# Mutations in a minibinder against an Archangium gephyra STAS/SEC14 domain-containing protein

Target sequence: MPITFTIHETPKGKKYIRTHSFGVVTGEDAEAMMSQLRPGAPLEGAGVLSIADSGTDLRPEARRIFTENPEASSGKSPLRYPVGIVLNSAPLRVVMSFVIRVSGSSDFTKFFSSEEEATAWVIERLDSK

Starting binder sequence: MKLSEKKLGQFLAVVLEKLAKEMPPPPGFGKFLAKIQNILKKEYPDELKYFGSLSKEELEKLVEDNIEDFPEAFKKFRKRIRKEQ

Folding the sequences together gives this model.
Amino acid sequence: MPITFTIHETPKGKKYIRTHSFGVVTGEDAEAMMSQLRPGAPLEGAGVLSIADSGTDLRPEARRIFTENPEASSGKSPLRYPVGIVLNSAPLRVVMSFVIRVSGSSDFTKFFSSEEEATAWVIERLDSK
Amino acid sequence: MKLSEKKLGQFLAVVLEKLAKEMPPPPGFGKFLAKIQNILKKEYPDELKYFGSLSKEELEKLVEDNIEDFPEAFKKFRKRIRKEQ
């Protein structure tokens, strides 16, 4: 299965998932993951730690499912959960950090050079006072 | 190589599209990325083809050559993307 996830808890009992993408990711794979995160689903509100192997190929339907994700709220306050993303390219991280800041998402999305840094940030954001 | 402000915004949009092929996008980014893909295909097919043909290393070098100009160029491109809503 080319996209897998494991469920983890922070010291304060908050949940996050560690997602790992590799090989060819189909629409069925994307749907299986996204069905857990939607409003009302078991993992709604969980933090996300996202790691993709070099050579990962998201098929068009998978890209569409990730980009057409249902609204984060159903008339309630939007849920905002931390997403830590590993991206090994320093120039691309600078660009993506700017894009996230301009898009107003910098409070809940950030790019990192390592899984360790991304994990620590996700936990810190979930457990913050 | 320095890019004009207009082409730099288009280039950044292609970078986002290419990353979306290689990793799941952040939650809440889906509508934004879909709009970018639609605009690139409809209005900037030559730029999509040209920038889309670059290797990762070539993209990174072009980013480095233009890093100081990205903030303003992207703000203008993003305003356009939001107006297409």
């Amino acid at each position: 299965m080319p996209i897998t996830f494991t469920i983890h808890e922070t010291p304060k009992g908050k949940k996050y998932i560690r997602t790992h993408s590799f090989g060819v990711v189909t629409g069925e794979d994307a749907e299986a993951m996204m069905s857990q995160l939607r409003p009302g689903a078991p993992l709604e509100g969980a933090g996300v730690l996202s790691i993709a192997d070099s050579g990962t190929d998201l098929r068009p339907e998978a890209r569409r499912i990730f980009t057409e994700n249902p609204e984060a709220s159903s008339g309630k306050s939007p849920l905002r959960y931390p997403v830590g993303i590993v991206l090994n390219s320093a120039p691309l991280r600078v660009v993506m950090s700017f894009v996230i800041r301009v898009s107003g998402s910098s409070d809940f999305t950030k790019f990192f050079s390592s899984e360790e840094e991304a994990t620590a940030w996700v936990i810190e954001r979930l457990d913050s006072k | 190589m320095k890019l004009s402000e207009k082409k730099l915004g288009q280039f950044l949009a292609v970078v986002l599209e290419k990353l979306a092929k290689e990793m799941p996008p952040p939650p809440g980014f889906g509508k934004f990325l879909a709009k970018i893909q639609n605009i690139l295909k409809k209005e900037y097919p030559d730029e999509l083809k040209y920038f889309g043909s670059l290797s990762k290393e070539e993209l990174e070098k072009l980013v480095e050559d233009n890093i100081e100009d990205f903030p303003e160029a992207f703000k203008k491109f993003r305003k356009r993307i939001r107006k297409e809503q």

All structures and binding effects are computed, not measured.

## K21R/F29L/K56D

For the K21R/F29L/K56D variant, predicted binding is far stronger than for the starting design. In helix 1, Arg21 keeps the backbone hydrogen bond to target Leu58, despite lying near the like-charged Arg63. Leu29 in helix 2 only grazes target Val99, Ile100 and Ser103, against which phenylalanine rested. In helix 4, Asp56 replaces Glu60 as the hydrogen-bond partner of target Ser89, and elsewhere Gln37 bonds to target Arg63. No mutation can be credited alone; all three are carried forward as the reference.

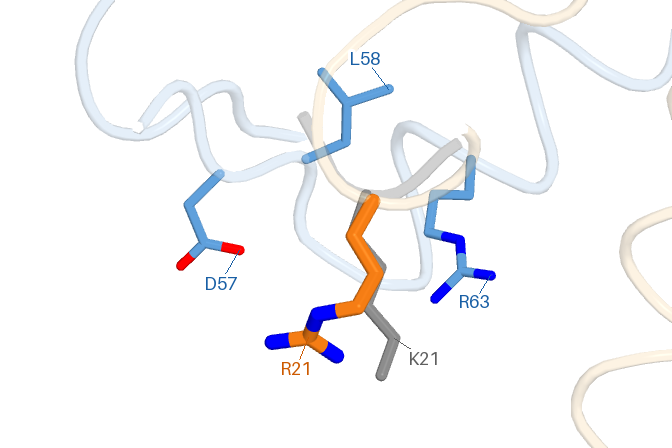
K21R near target Asp57, Leu58 and Arg63, with the old side chain gray, the new one orange and target residues blue. Here and below, any dashes link polar atoms that lie close in one sampled model; only those that persist from model to model count as bonds in the text.

## L12H/G30A

The L12H/G30A variant is predicted to bind far more weakly than the reference. Leu12 lay against target Val95, and Gly30 skimmed target Thr67. The variant cannot be placed reliably, but polar histidine is plausibly a poor partner for valine.

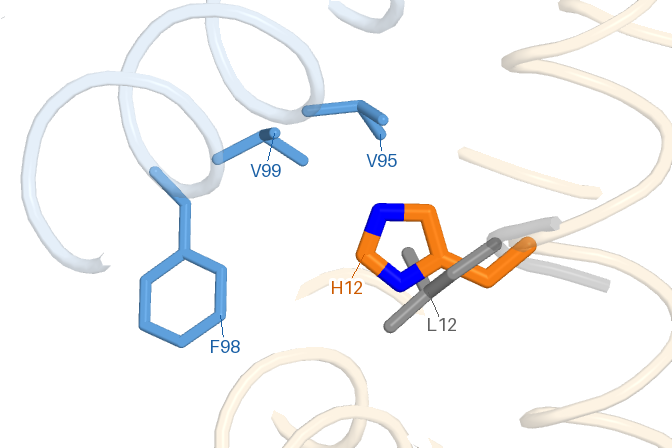
L12H with target Val95, Phe98 and Val99.

## R21Y/K31S

With R21Y/K31S, predicted binding deteriorates. Tyr21 keeps the backbone bond to target Leu58 and replaces the like-charge pairing with a hydrogen bond and packing against target Arg63. Ser31, like lysine, just brushes target Thr67. These apparently favorable contacts do not explain the loss.

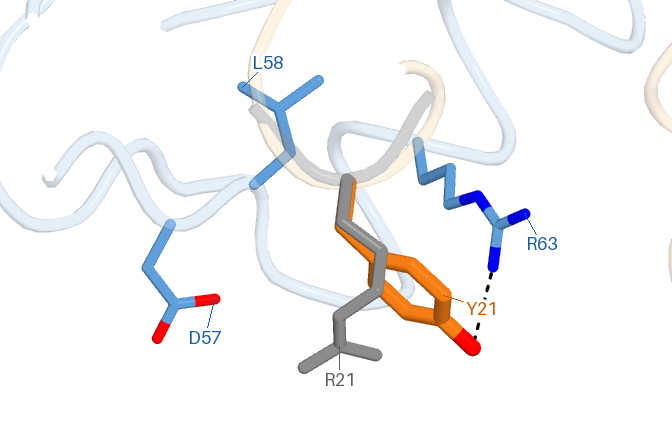
R21Y with target Asp57, Leu58 and Arg63.

## P27N/E60M

P27N/E60M leaves predicted binding about as it is. Loop residue Pro27 sat against target Val83 and Phe108, whereas asparagine makes only glancing contacts. Met60 retains target Pro91 and adds Ala90. A loss and a gain may cancel, and the reference is kept.

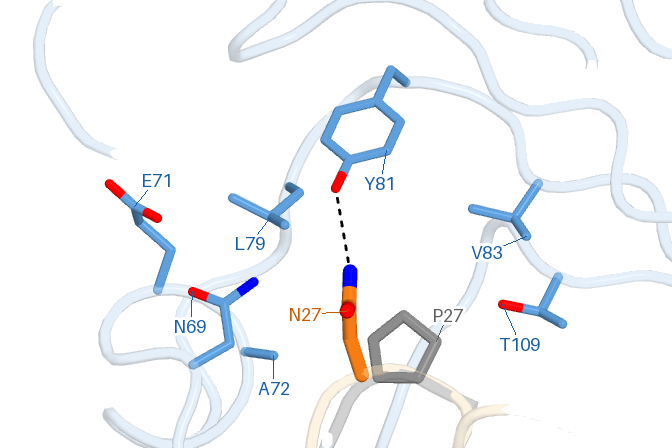
P27N with nearby target residues including Leu79, Tyr81 and Val83.

## L29F/I67L

Under L29F/I67L, the modelled interface becomes far weaker. The restored Phe29 meets target Val99 and Ile100 more fully, as Leu67 does target Val94. However, binder Leu12 and Val15 lose target Val95, and Leu16 loses target Val99, suggesting that these local gains displace helix 1.

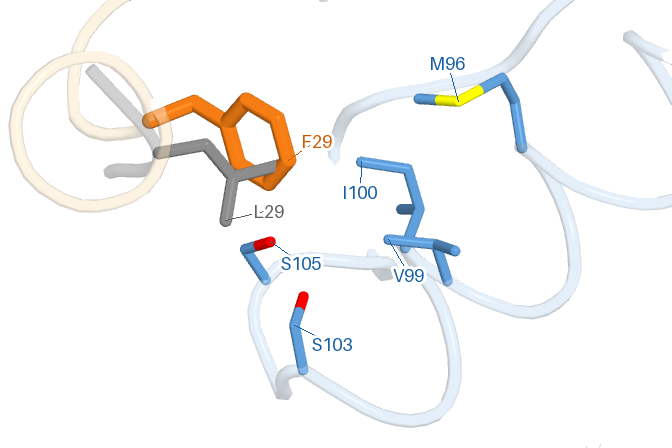
L29F with target Met96, Val99, Ile100, Ser103 and Ser105.

## M23A/P27G

M23A/P27G greatly impairs predicted binding. Met23 reached target Ile85 and Phe111, and Pro27 reached Val83 and Phe108; their small replacements barely meet the target. The loop probably loses both hydrophobic anchorage and the rigidity of proline.

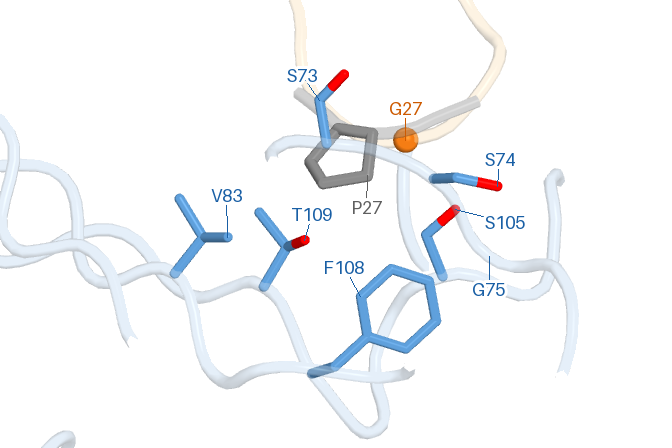
P27G with nearby target residues including Val83, Ser105, Phe108 and Thr109.

## A20T/E60T/F74M

For the A20T/E60T/F74M variant, predicted binding is weaker. Thr20 remains peripheral, and Thr60 keeps target Pro91. Phe74 in helix 4 spanned target Phe98, Val99 and Val102, but methionine retains only Val102. Reduced hydrophobic coverage may contribute, as may the loss of the bond from Asp56 to target Ser89.

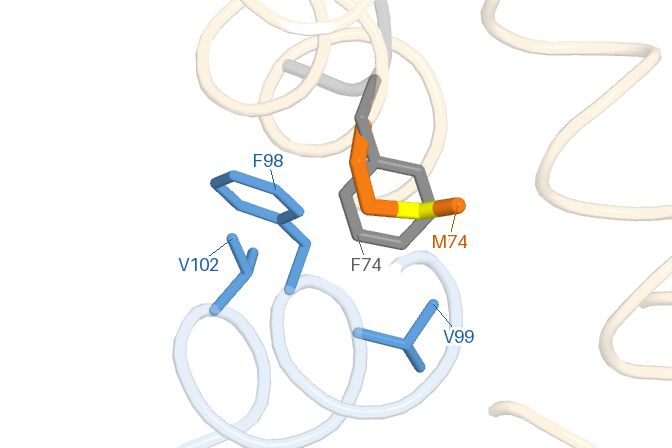
F74M with target Phe98, Val99 and Val102.

## L19P/K31E

Computed binding of L19P/K31E falls far below that of the reference, and no dependable complex emerges. Leu19 contacted target Leu87, Leu92 and Met96, while Lys31 was marginal. Proline lacks a backbone amide hydrogen and probably disrupts helix 1.

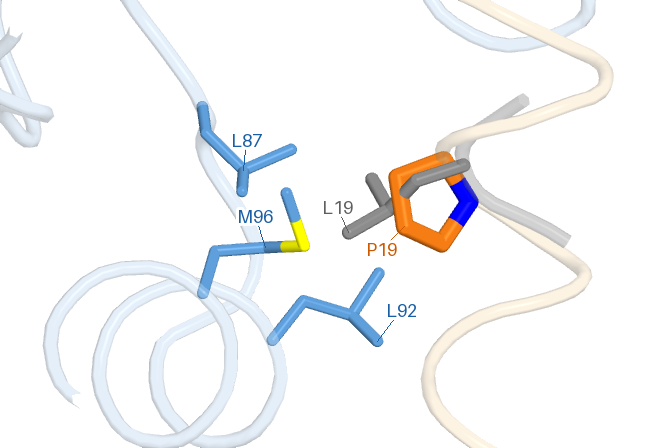
L19P with target Leu87, Leu92 and Met96.

## Q37L/F74Y

With Q37L/F74Y, predicted binding deteriorates sharply. Leu37 in helix 2 cannot make glutamine's hydrogen bond to target Arg63 and has no stable target contact. Tyr74 keeps target Phe98, Val99 and Val102, but brings a hydroxyl to this nonpolar patch. Either change could be costly.

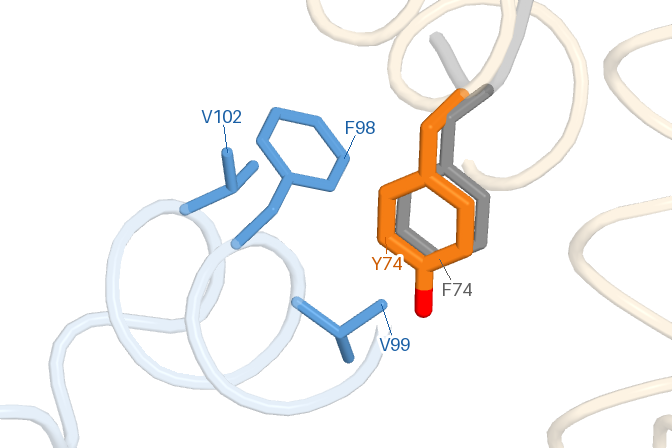
F74Y with target Phe98, Val99 and Val102.

## A20S/K31R/Q37K

The predicted effect of A20S/K31R/Q37K is to weaken binding. Ser20 and Arg31 stay at the fringe of the interface. Lys37 exchanges the hydrogen bond to target Arg63 for a neighboring positive charge, which is probably repulsive. Binder Leu19 also loses target Leu87.

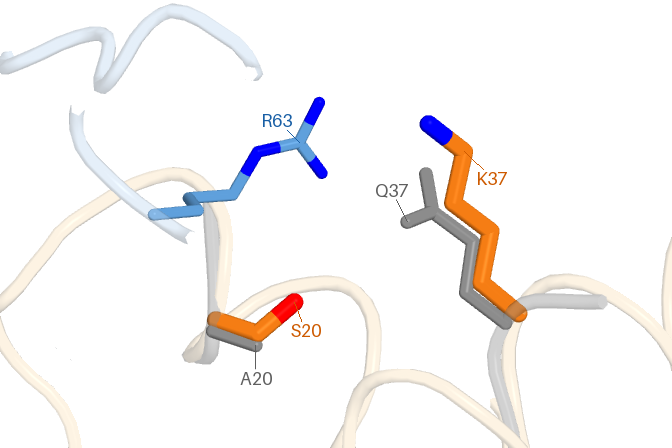
A20S and Q37K with target Arg63.

## E22Y/F70K

Under E22Y/F70K, predicted binding becomes far weaker, leaving the binder's position uncertain. Glu22 only skirted target Ser21, Ala52, Thr56 and Leu58. Phe70 in helix 4 lay against target Val95 and Phe98, a hydrophobic surface where a charged lysine is likely unfavorable.

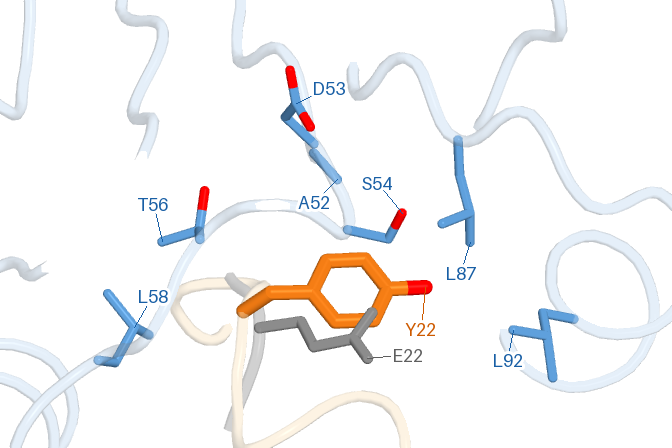
E22Y with nearby target residues including Ala52, Thr56 and Leu58.

## A20Q/E60Q/P71F

A20Q/E60Q/P71F strongly impairs modelled binding. Gln20 remains marginal, Gln60 adds target Ala90, and Phe71 extends proline's contact with target Phe98 to Arg101 and Val102. Meanwhile, binder Leu12 loses target Val95, and Leu16 loses target Met96 and Val99. Added bulk on helix 4 may lever helix 1 away.

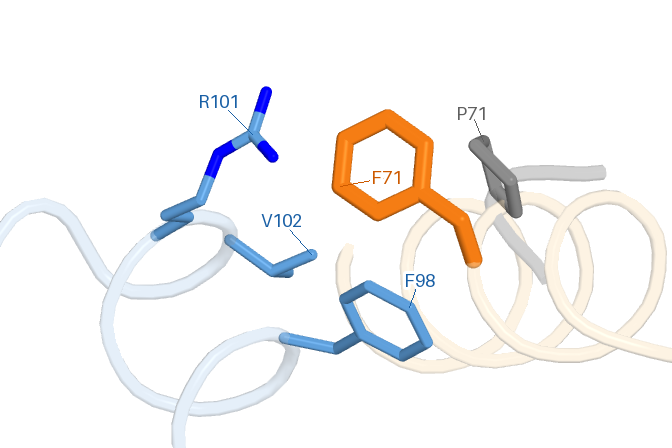
P71F with target Phe98, Arg101 and Val102.

## A20G/M23Q/V63F

For the A20G/M23Q/V63F variant, predicted binding is far weaker, with no trustworthy placement. Glycine may destabilize helix 1, glutamine puts a polar group where Met23 met target Ile85 and Phe111, and phenylalanine may be too large for the site of Val63 beside target Pro91 and Val94.

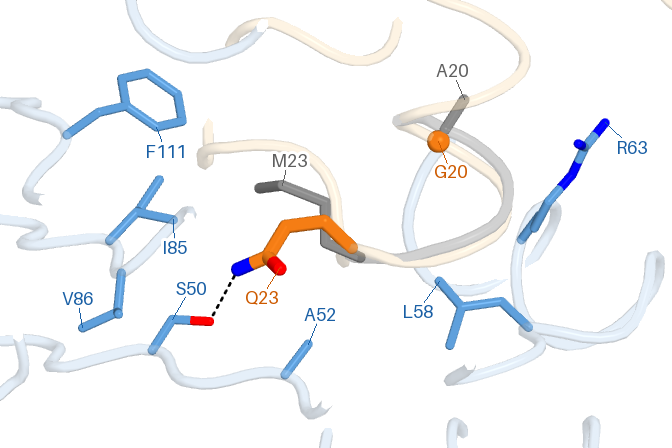
M23Q and A20G with nearby target residues including Leu58, Arg63, Ile85 and Phe111.

## P24E/P26Q/L29M

P24E/P26Q/L29M is expected to bind far more weakly than the reference, and its binding mode is unresolved. Pro24 rested on target Phe66 and Pro26 on target Met96, while Leu29 made only light contact. Replacing both prolines with polar residues probably loosens the loop and removes nonpolar surface.

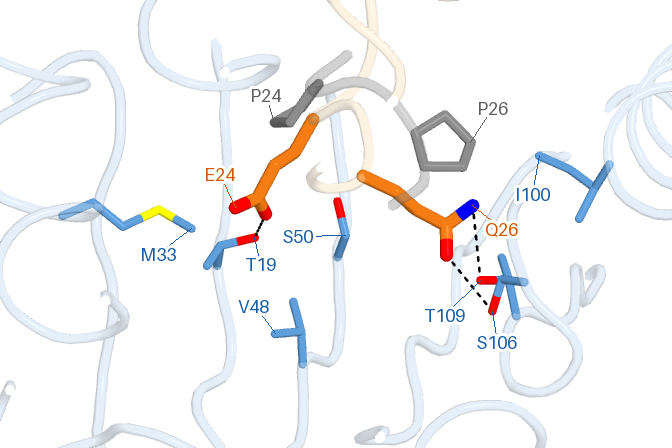
P26Q and P24E with nearby target residues including Ile100, Ser106 and Thr109.

## K18E/E60R

With K18E/E60R, predicted binding drops steeply, and the model finds no convincing arrangement. Lys18 grazed target Leu92, and Glu60 lay against target Pro91. Both charges are reversed, but neither contact was ionic, so the contacts leave the loss unexplained.

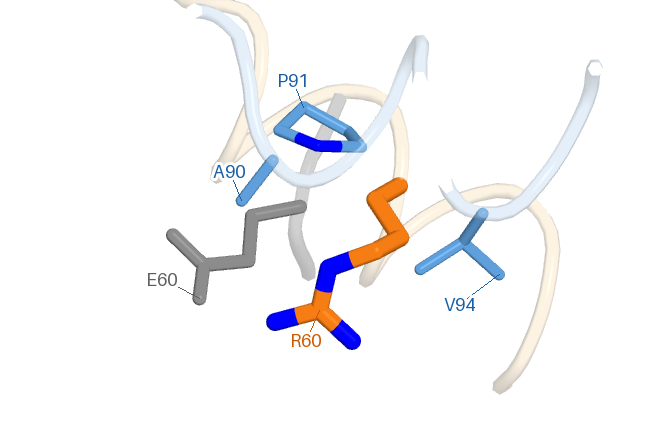
E60R, with the variant laid onto the reference pose, beside target Ala90, Pro91 and Val94.

## L12F/V15P/F70L

The computed effect of L12F/V15P/F70L is a large weakening, without a reliable bound structure. All three original residues touched target Val95, and Phe70 also met target Phe98. Proline probably distorts helix 1, while the other mutations may spoil the fit despite remaining hydrophobic.

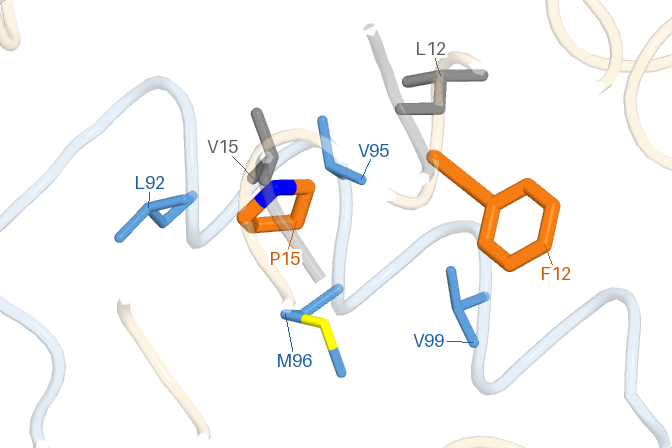
V15P and L12F with target Leu92, Val95, Met96 and Val99.

## G30D/L59I/E60L

Under G30D/L59I/E60L, the predicted interface becomes much weaker. Asp30 presses closer to target Thr67, residue 59 shifts from target Pro91 to Leu92, and Leu60 keeps Pro91. Binder Val63 loses target Pro91 and Phe70 loses target Val95, suggesting that helix 4 is less well seated.

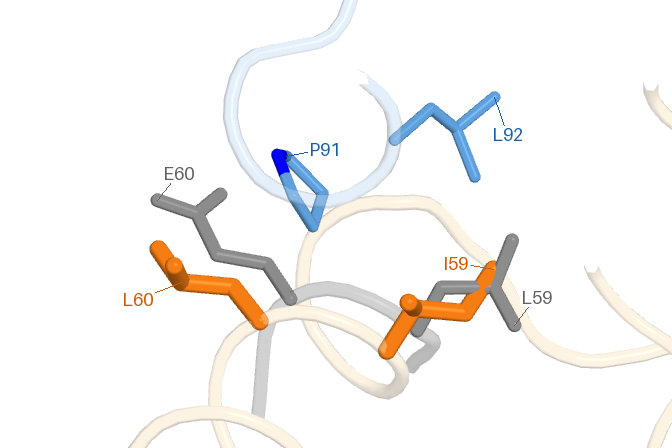
L59I and E60L with target Pro91 and Leu92.

## L19T/A34L

L19T/A34L improves predicted binding. The smaller Thr19 gives up target Leu87 but retains Leu92 and Met96. In helix 2, Leu34 reaches target Arg63 and Thr67, where alanine had no lasting contact. Helix 1 adjusts: Val15 and Lys18 engage target Leu92, and Leu16 trades target Met96 for Val95. Arg21 no longer crowds target Arg63, and Gln37 loses its bond to it. The new packing may outweigh these losses, although neither mutation is isolated. Both are carried forward.

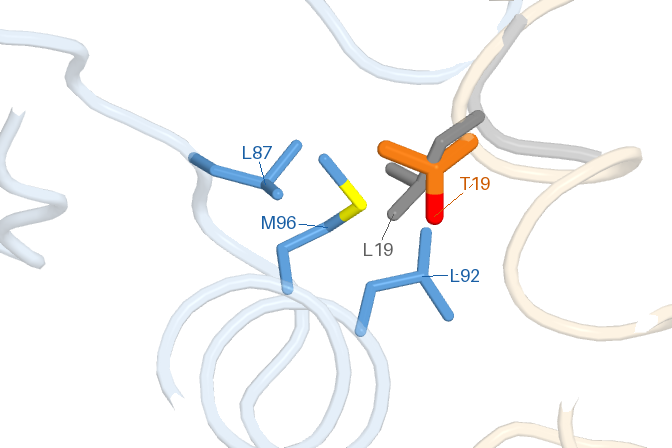
L19T with target Leu87, Leu92 and Met96.

## Final design

The best design carries L19T/K21R/F29L/A34L/K56D. It is predicted to bind far better than the starting design, with a confidently modelled interface.

Final binder sequence: MKLSEKKLGQFLAVVLEKTAREMPPPPGLGKFLLKIQNILKKEYPDELKYFGSLSDEELEKLVEDNIEDFPEAFKKFRKRIRKEQ

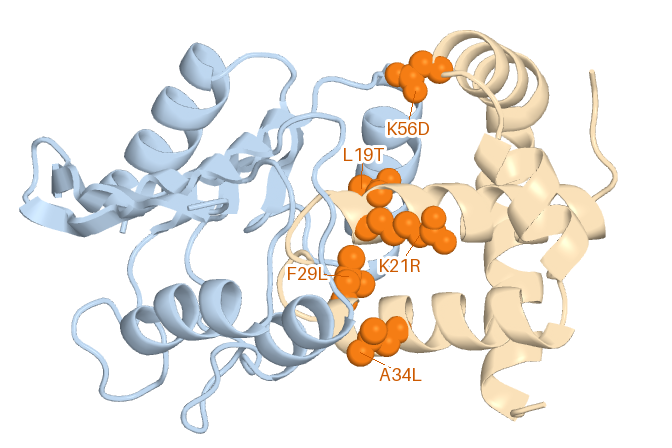
The whole final complex, with the target pale blue, the binder pale orange and side chains that differ from the start as orange spheres.

## What the predictions favor

Because every trial combines mutations, preferences at single positions are inferences. The predictions favor close nonpolar coverage of the target helix from Pro91 to Val102. Binder helix 1 supplies aliphatic Leu12, Val15 and Leu16, with threonine accommodated at 19. Helix 4 supplies Leu59, a compact Val63, Pro71 and aromatic Phe70 and Phe74. The binder loop appears to need hydrophobic Met23 against target Ile85 and Phe111, followed by prolines against target Phe66, Met96, Ile100 and Val83.

At the edges, the favored design hydrogen-bonds Asp56 to target Ser89 and the backbone of residue 21 to target Leu58. Target Arg63 receives a salt bridge from Glu17 and nonpolar contact from Leu34.

The predictions disfavor proline within helix 1, polar or charged replacements of the hydrophobic anchors, and lysine at 37 beside target Arg63. They also caution against extra bulk at 29 or 71, where variants gain local contacts but helix 1 loses its hold on target Val95 and Val99.